Researcher: The target is a DUF982 domain-containing protein from Hyphomicrobiales, possibly just one domain of it. Its site is mostly helical, mixing hydrophobic, polar and charged side chains.

The target sequence is: MNDVAFSEPIILHLPGIGCRKVATSFEAIECLQNKWPQWARGRSWRSAQSACRDALDGWRGAKAARRSFVKAADRAGLLPGRPRAGAPTWHGQASIDANQVAAGAQ

The starting minibinder, 66 residues long, is: YHLSPAALARAKKETTKIFVRIVTEFDKWLKAIEASGGTDREGIEMHAENMVLLNATYAEYVRLNA

Predicted starting complex, target first:
Amino acid sequence: MNDVAFSEPIILHLPGIGCRKVATSFEAIECLQNKWPQWARGRSWRSAQSACRDALDGWRGAKAARRSFVKAADRAGLLPGRPRAGAPTWHGQASIDANQVAAGAQ
Amino acid sequence: YHLSPAALARAKKETTKIFVRIVTEFDKWLKAIEASGGTDREGIEMHAENMVLLNATYAEYVRLNA
Repeated sequence: MNDVAFSEPIILHLPGIGCRKVATSFEAIECLQNKWPQWARGRSWRSAQSACRDALDGWRGAKAARRSFVKAADRAGLLPGRPRAGAPTWHGQASIDANQVAAGAQ
Repeated sequence: YHLSPAALARAKKETTKIFVRIVTEFDKWLKAIEASGGTDREGIEMHAENMVLLNATYAEYVRLNA
């Protein structure tokens, strides 16, 4: 039984392991402690660890823990292949929001 | 020996509590190490000891949920 399951699992590309699906705060903390590159163990890494710990303790929601973990993974370059670039958005139904100033900058 | 369903549930709950405690100790010792610029020998030793405990506790979590 998952105590604090993420609403949607996160796929990481971990050195030496390959792709890993992280679906709970338990798995996230293990990755943060054992699989994380040393150069990426800064503030976002610390925040992800704390948020995931708080979620296991019932102190914080799994959604907030997930967001912190994704941010740390992004900074560590562990997210597979689709970082911040214009995500593969549905072309013909592009959210109208995509036509705004911020989207046009790139 | 095999755990009864009730004993298994207790073991899972206890393992989670232990895991949370270990991670809380990591935060404490990591902050001490950073504040010293990496020279806090006690903090480094405690962090290493906690890594051993974390890995053992995670293995138990995996085993209990297999």

How do they meet?

Modeller: Binder helix 1 lies against target residues including Phe26, Ile29, Arg46, Arg53 and Leu56, while helix 2 meets the target's Phe26, Glu30, Gln33 and Asn34. All structures and binding changes here are computed predictions, not laboratory measurements.

Researcher: The first step is L54F, in helix 2, where Leu54 rests against the target's Gln33. What happens?

Modeller: The predicted effect is neutral, so leucine stays. Phe54 also reaches the target's Ile29 and Glu30, but binder Leu30 loses touch with target Arg46, perhaps offsetting any gain.

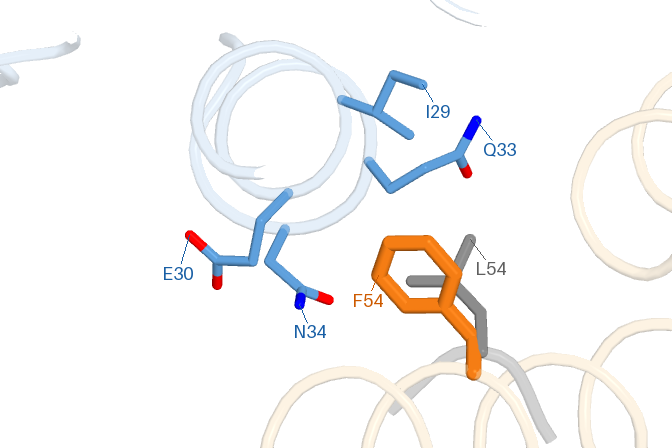
L54F is shown with the old side chain gray, the new one orange, and target Ile29, Glu30, Gln33 and Asn34 blue. Each close-up shows one of several predicted models, with close polar atoms joined by dashes; the text goes by what most predictions agree on, which may be fewer bonds.

Researcher: The binder's own Phe26, in helix 1, also touches target Gln33. What about F26L?

Modeller: The predicted effect is strongly positive, and this becomes the running best. Leu26 still touches Gln33, and binder Leu30 loses target Arg46, so the contacts don't explain the gain. A smaller, more flexible side chain may simply fit more easily.

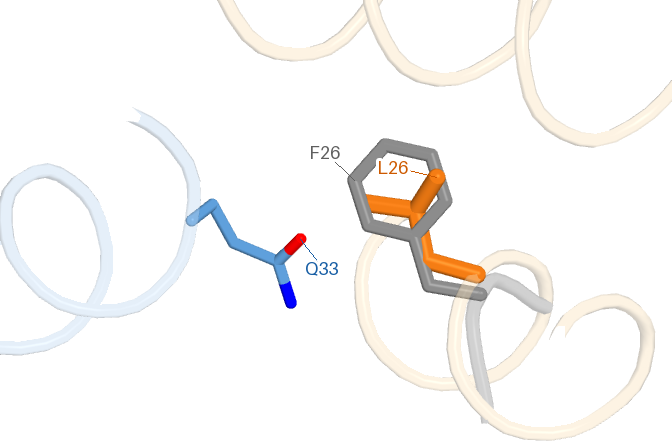
F26L is shown beside target Gln33, with the old binder laid onto the new pose.

Researcher: The next step pairs K31T with M51K. Lys31, in helix 1, has no stable partner, and Met51, in helix 2, leans on target Gln33.

Modeller: Together their predicted effect is positive, and both are carried forward. Thr31 hydrogen-bonds to target Arg46, which also regains binder Leu30 and forms a salt bridge and a backbone hydrogen bond with binder Asp27. Lys51 still lies against Gln33 and hydrogen-bonds to its backbone and to target Asn34. The added polar contacts probably help, but neither replacement can be credited alone.

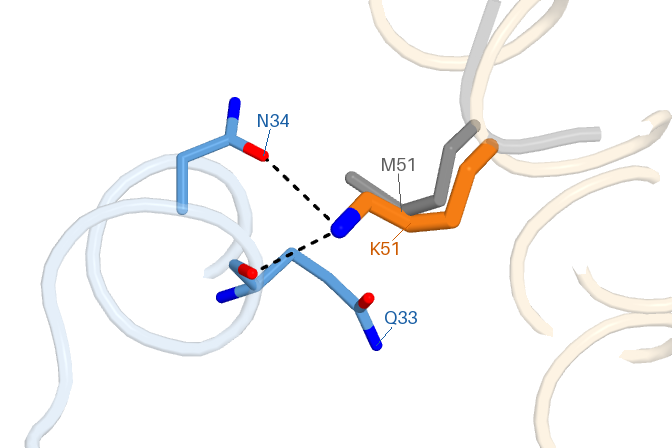
M51K is shown with target Gln33 and Asn34.

Researcher: And A9H? Ala9 sits in helix 1 without any lasting target contact.

Modeller: Its predicted effect is neutral, and alanine is kept. His9 finds no lasting contact either, which may be why.

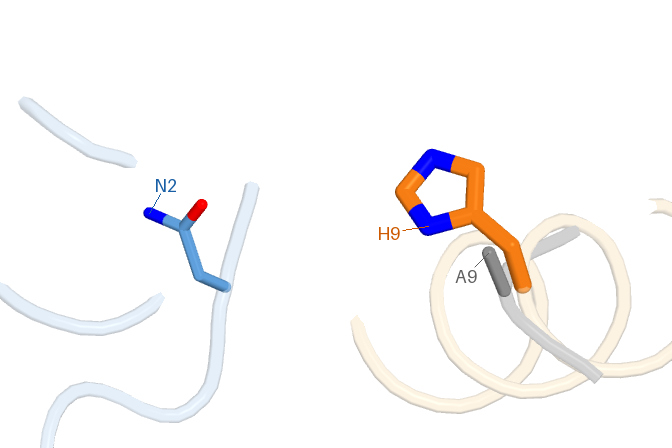
A9H is shown with target Asn2.

Researcher: Phe19, in helix 1, nestles against the target's Phe26, Ile29 and Leu56. How does F19L fare?

Modeller: The predicted effect is strongly negative, and the binder can no longer be placed reliably. Leucine is hydrophobic but probably cannot cover this patch as the ring does.

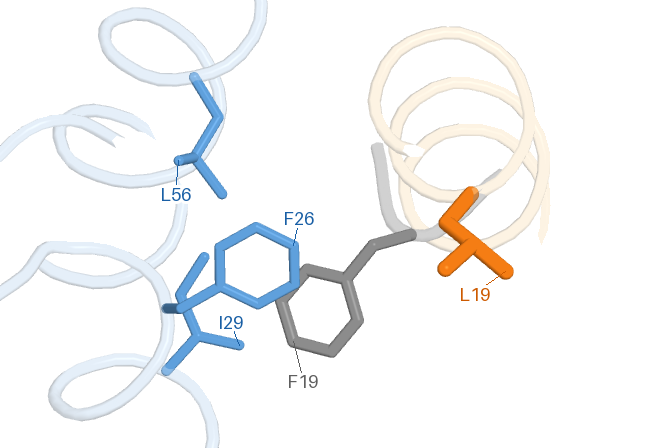
F19L is laid onto the earlier pose, beside target Phe26, Ile29 and Leu56.

Researcher: What does F19S do at that same patch?

Modeller: It too has a strongly negative predicted effect, leaving the binding arrangement uncertain. Small, polar serine would presumably leave the hydrophobic surface uncovered.

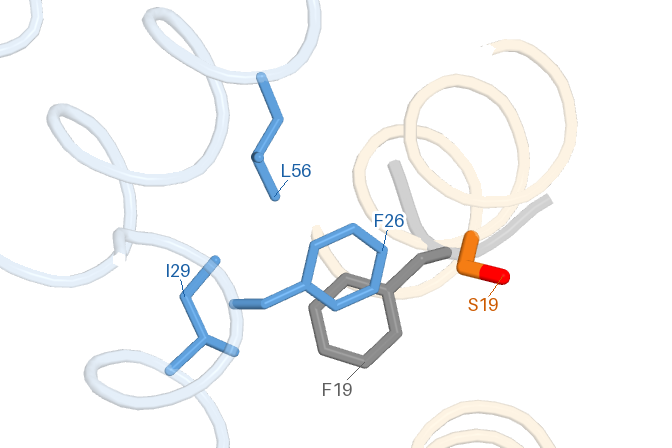
F19S is laid onto the earlier pose, beside target Phe26, Ile29 and Leu56.

Researcher: Its neighbor Val20 touches the target's Arg53, Leu56 and Asp57. What about V20L?

Modeller: Here the predicted effect is negative. Leu20 keeps those partners and binder Tyr61 gains a hydrogen bond to target Asp3, but binder Thr16 loses target Leu56. The extra bulk may disturb nearby packing.

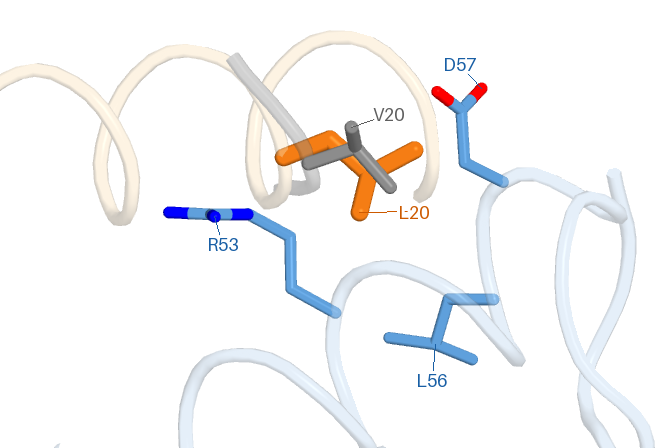
V20L is shown with target Arg53, Leu56 and Asp57.

Researcher: Further along helix 1, Leu30 lies against the target's Trp45 and Arg46. How does L30V compare?

Modeller: That replacement is negative in the predictions. Val30 only grazes Arg46, suggesting that valine is too short to pack there.

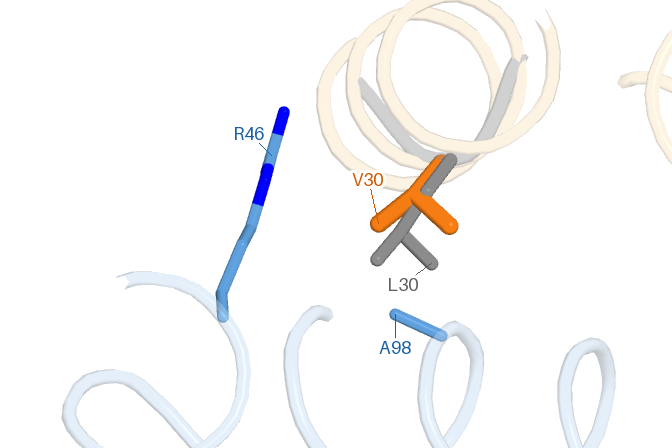
L30V is shown with target Arg46 and Ala98, with the old binder laid onto the new pose.

Researcher: K12L changes a helix 1 lysine with no persistent target contact. What follows?

Modeller: A large negative predicted effect, with no dependable placement of the binder. The contacts offer no explanation.

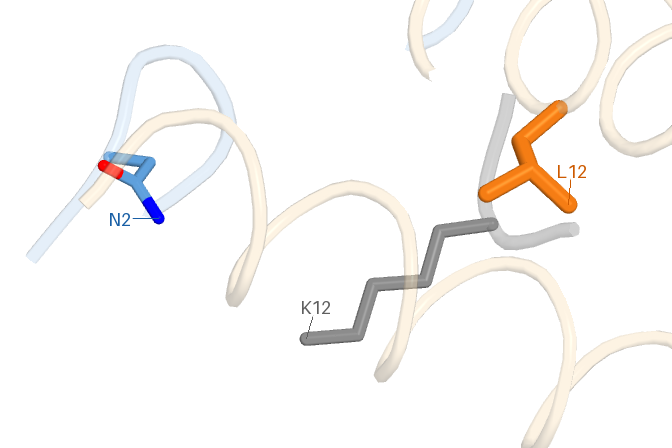
K12L is shown with target Asn2.

Researcher: In helix 2, Tyr61 hydrogen-bonds to target Thr24 and rests on target Phe26. What does Y61I do?

Modeller: Its predicted effect is strongly negative, and the modelled complex becomes unreliable. Isoleucine has neither the ring nor the hydroxyl, and either loss could matter.

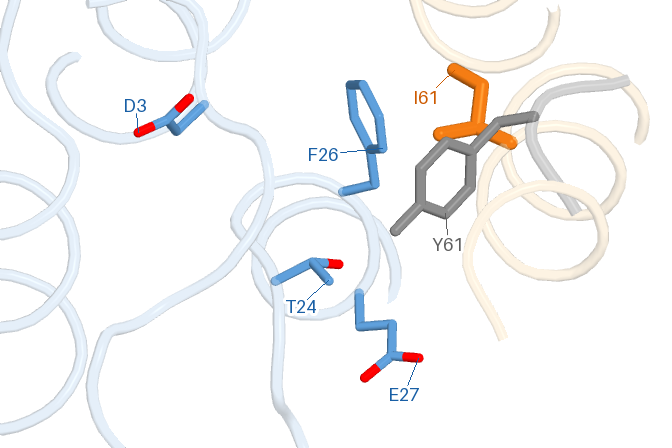
Y61I is shown with target Asp3, Thr24, Phe26 and Glu27.

Researcher: Another step combines H2D with L54F. His2 is a loop residue with no regular partner, and Leu54 touches target Gln33.

Modeller: For the pair, the predicted effect is negative. Asp2 stays unengaged, Phe54 again adds target Ile29 and Glu30, and binder Asp27 loses its backbone hydrogen bond to target Arg46. L54F alone is neutral, but in the starting design, so the blame here cannot be assigned.

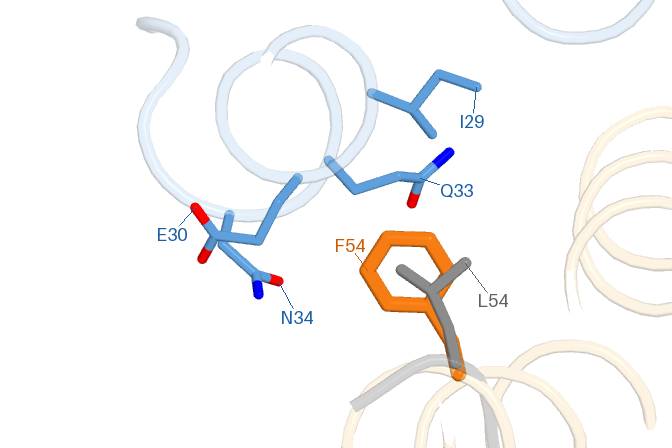
L54F is shown with target Ile29, Glu30, Gln33 and Asn34.

Researcher: Asn55, in helix 2, hydrogen-bonds to target Asn34. What about N55S?

Modeller: The predicted effect is negative by a wide margin. Ser55 hardly reaches Asn34, and the binder shifts. Its Asp27 loses the backbone bond to target Arg46, and its Lys51 stops packing against target Gln33. Asparagine's longer reach may help hold the binder in position.

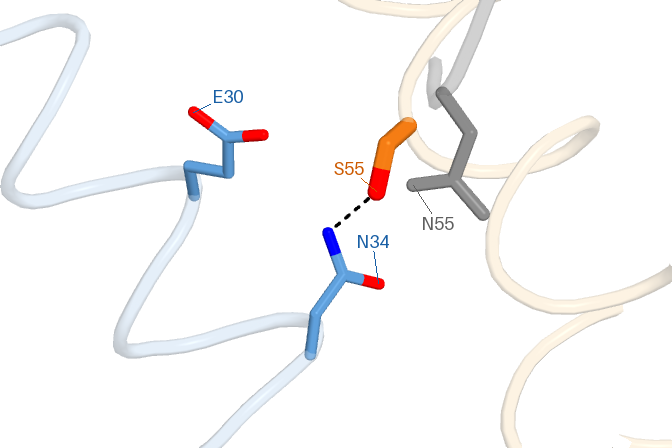
N55S is shown with target Glu30 and Asn34.

Researcher: Binder Glu34, in helix 1, forms a salt bridge with target Arg46. How does E34K fare?

Modeller: Strongly negative is the prediction, with no convincing bound arrangement. Reversing the charge probably turns attraction to Arg46 into repulsion.

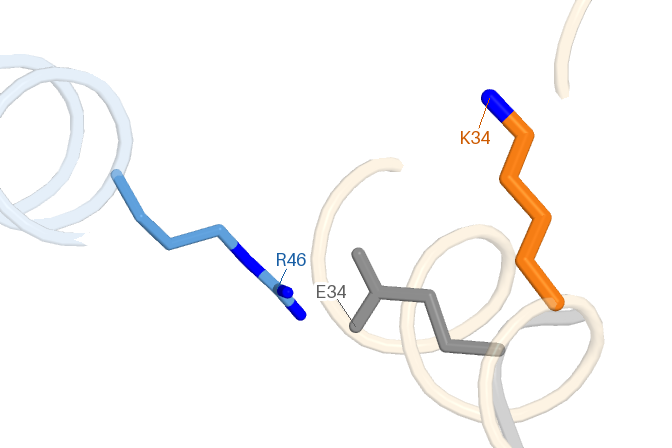
E34K is laid onto the earlier pose, beside target Arg46.

Researcher: F19Q returns to the ring that covers target Phe26, Ile29 and Leu56. What happens with glutamine?

Modeller: Again the predicted effect is strongly negative and the placement uncertain. Taken with leucine and serine, this suggests the patch needs a side chain both large and hydrophobic.

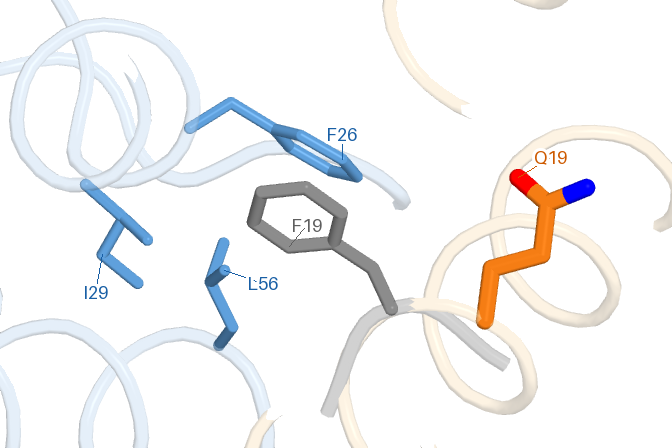
F19Q is laid onto the earlier pose, beside target Phe26, Ile29 and Leu56.

Researcher: So the running best still carries F26L, K31T and M51K. What about Y1S, at a loop position without sustained target contact?

Modeller: The predicted effect is positive, and it joins the running best. Ser1 makes no sustained contact either, so the interface doesn't reveal why.

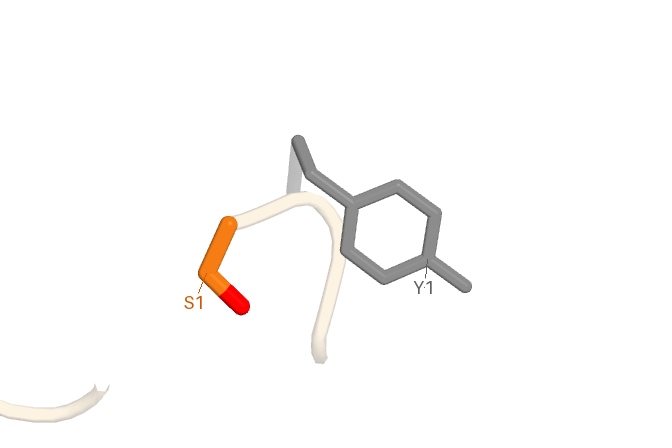
Y1S is shown with the old binder laid onto the new pose and no target residue near enough to draw.

Researcher: What about L26F with Y58R? Binder Leu26 touches target Gln33, while Tyr58, in helix 2, lies across target Phe26, Glu27 and Glu30.

Modeller: This step has a strongly negative predicted effect, and neither replacement is kept. No trustworthy complex emerges. Undoing the favorable F26L probably hurts, and losing the tyrosine ring may too, but their shares cannot be separated.

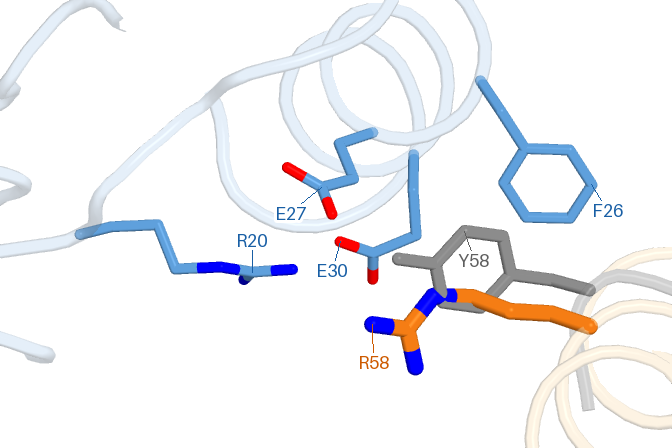
Y58R is shown with target Arg20, Phe26, Glu27 and Glu30.

Researcher: Which design ranks highest overall?

Modeller: The one carrying Y1S, F26L, K31T and M51K, which ranks far above the start and has a confidently predicted interface.

Its sequence is: SHLSPAALARAKKETTKIFVRIVTELDKWLTAIEASGGTDREGIEMHAENKVLLNATYAEYVRLNA

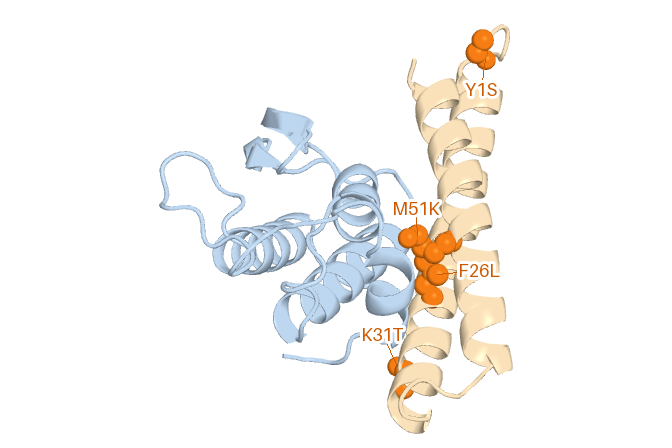
The final complex is shown with the target pale blue, the binder pale orange, and side chains that differ from the start as orange spheres.

Researcher: What does this target want from a binder?

Modeller: The predictions favor aromatic cover around the target's Phe26, supplied by binder Phe19 and Tyr61, and probably Tyr58. Along binder helix 1, they favor compact Val20, leucine over phenylalanine at 26, and leucine over valine at 30. Binder Val23 and Thr24 also engage target Arg53, though neither is varied.

At the polar parts of the site, they favor surrounding target Arg46 with the binder's acidic Asp27 and Glu34 plus Thr31, and meeting target Gln33 and Asn34 with hydrogen bonds from binder Lys51 and Asn55. On the binder, they argue against losing the ring at 19 or 61, enlarging 20, shortening 30 or 55, or putting a positive charge at 34. They also prefer serine to tyrosine at 1 and lysine to leucine at 12, so positions without stable contacts cannot be assumed free to change.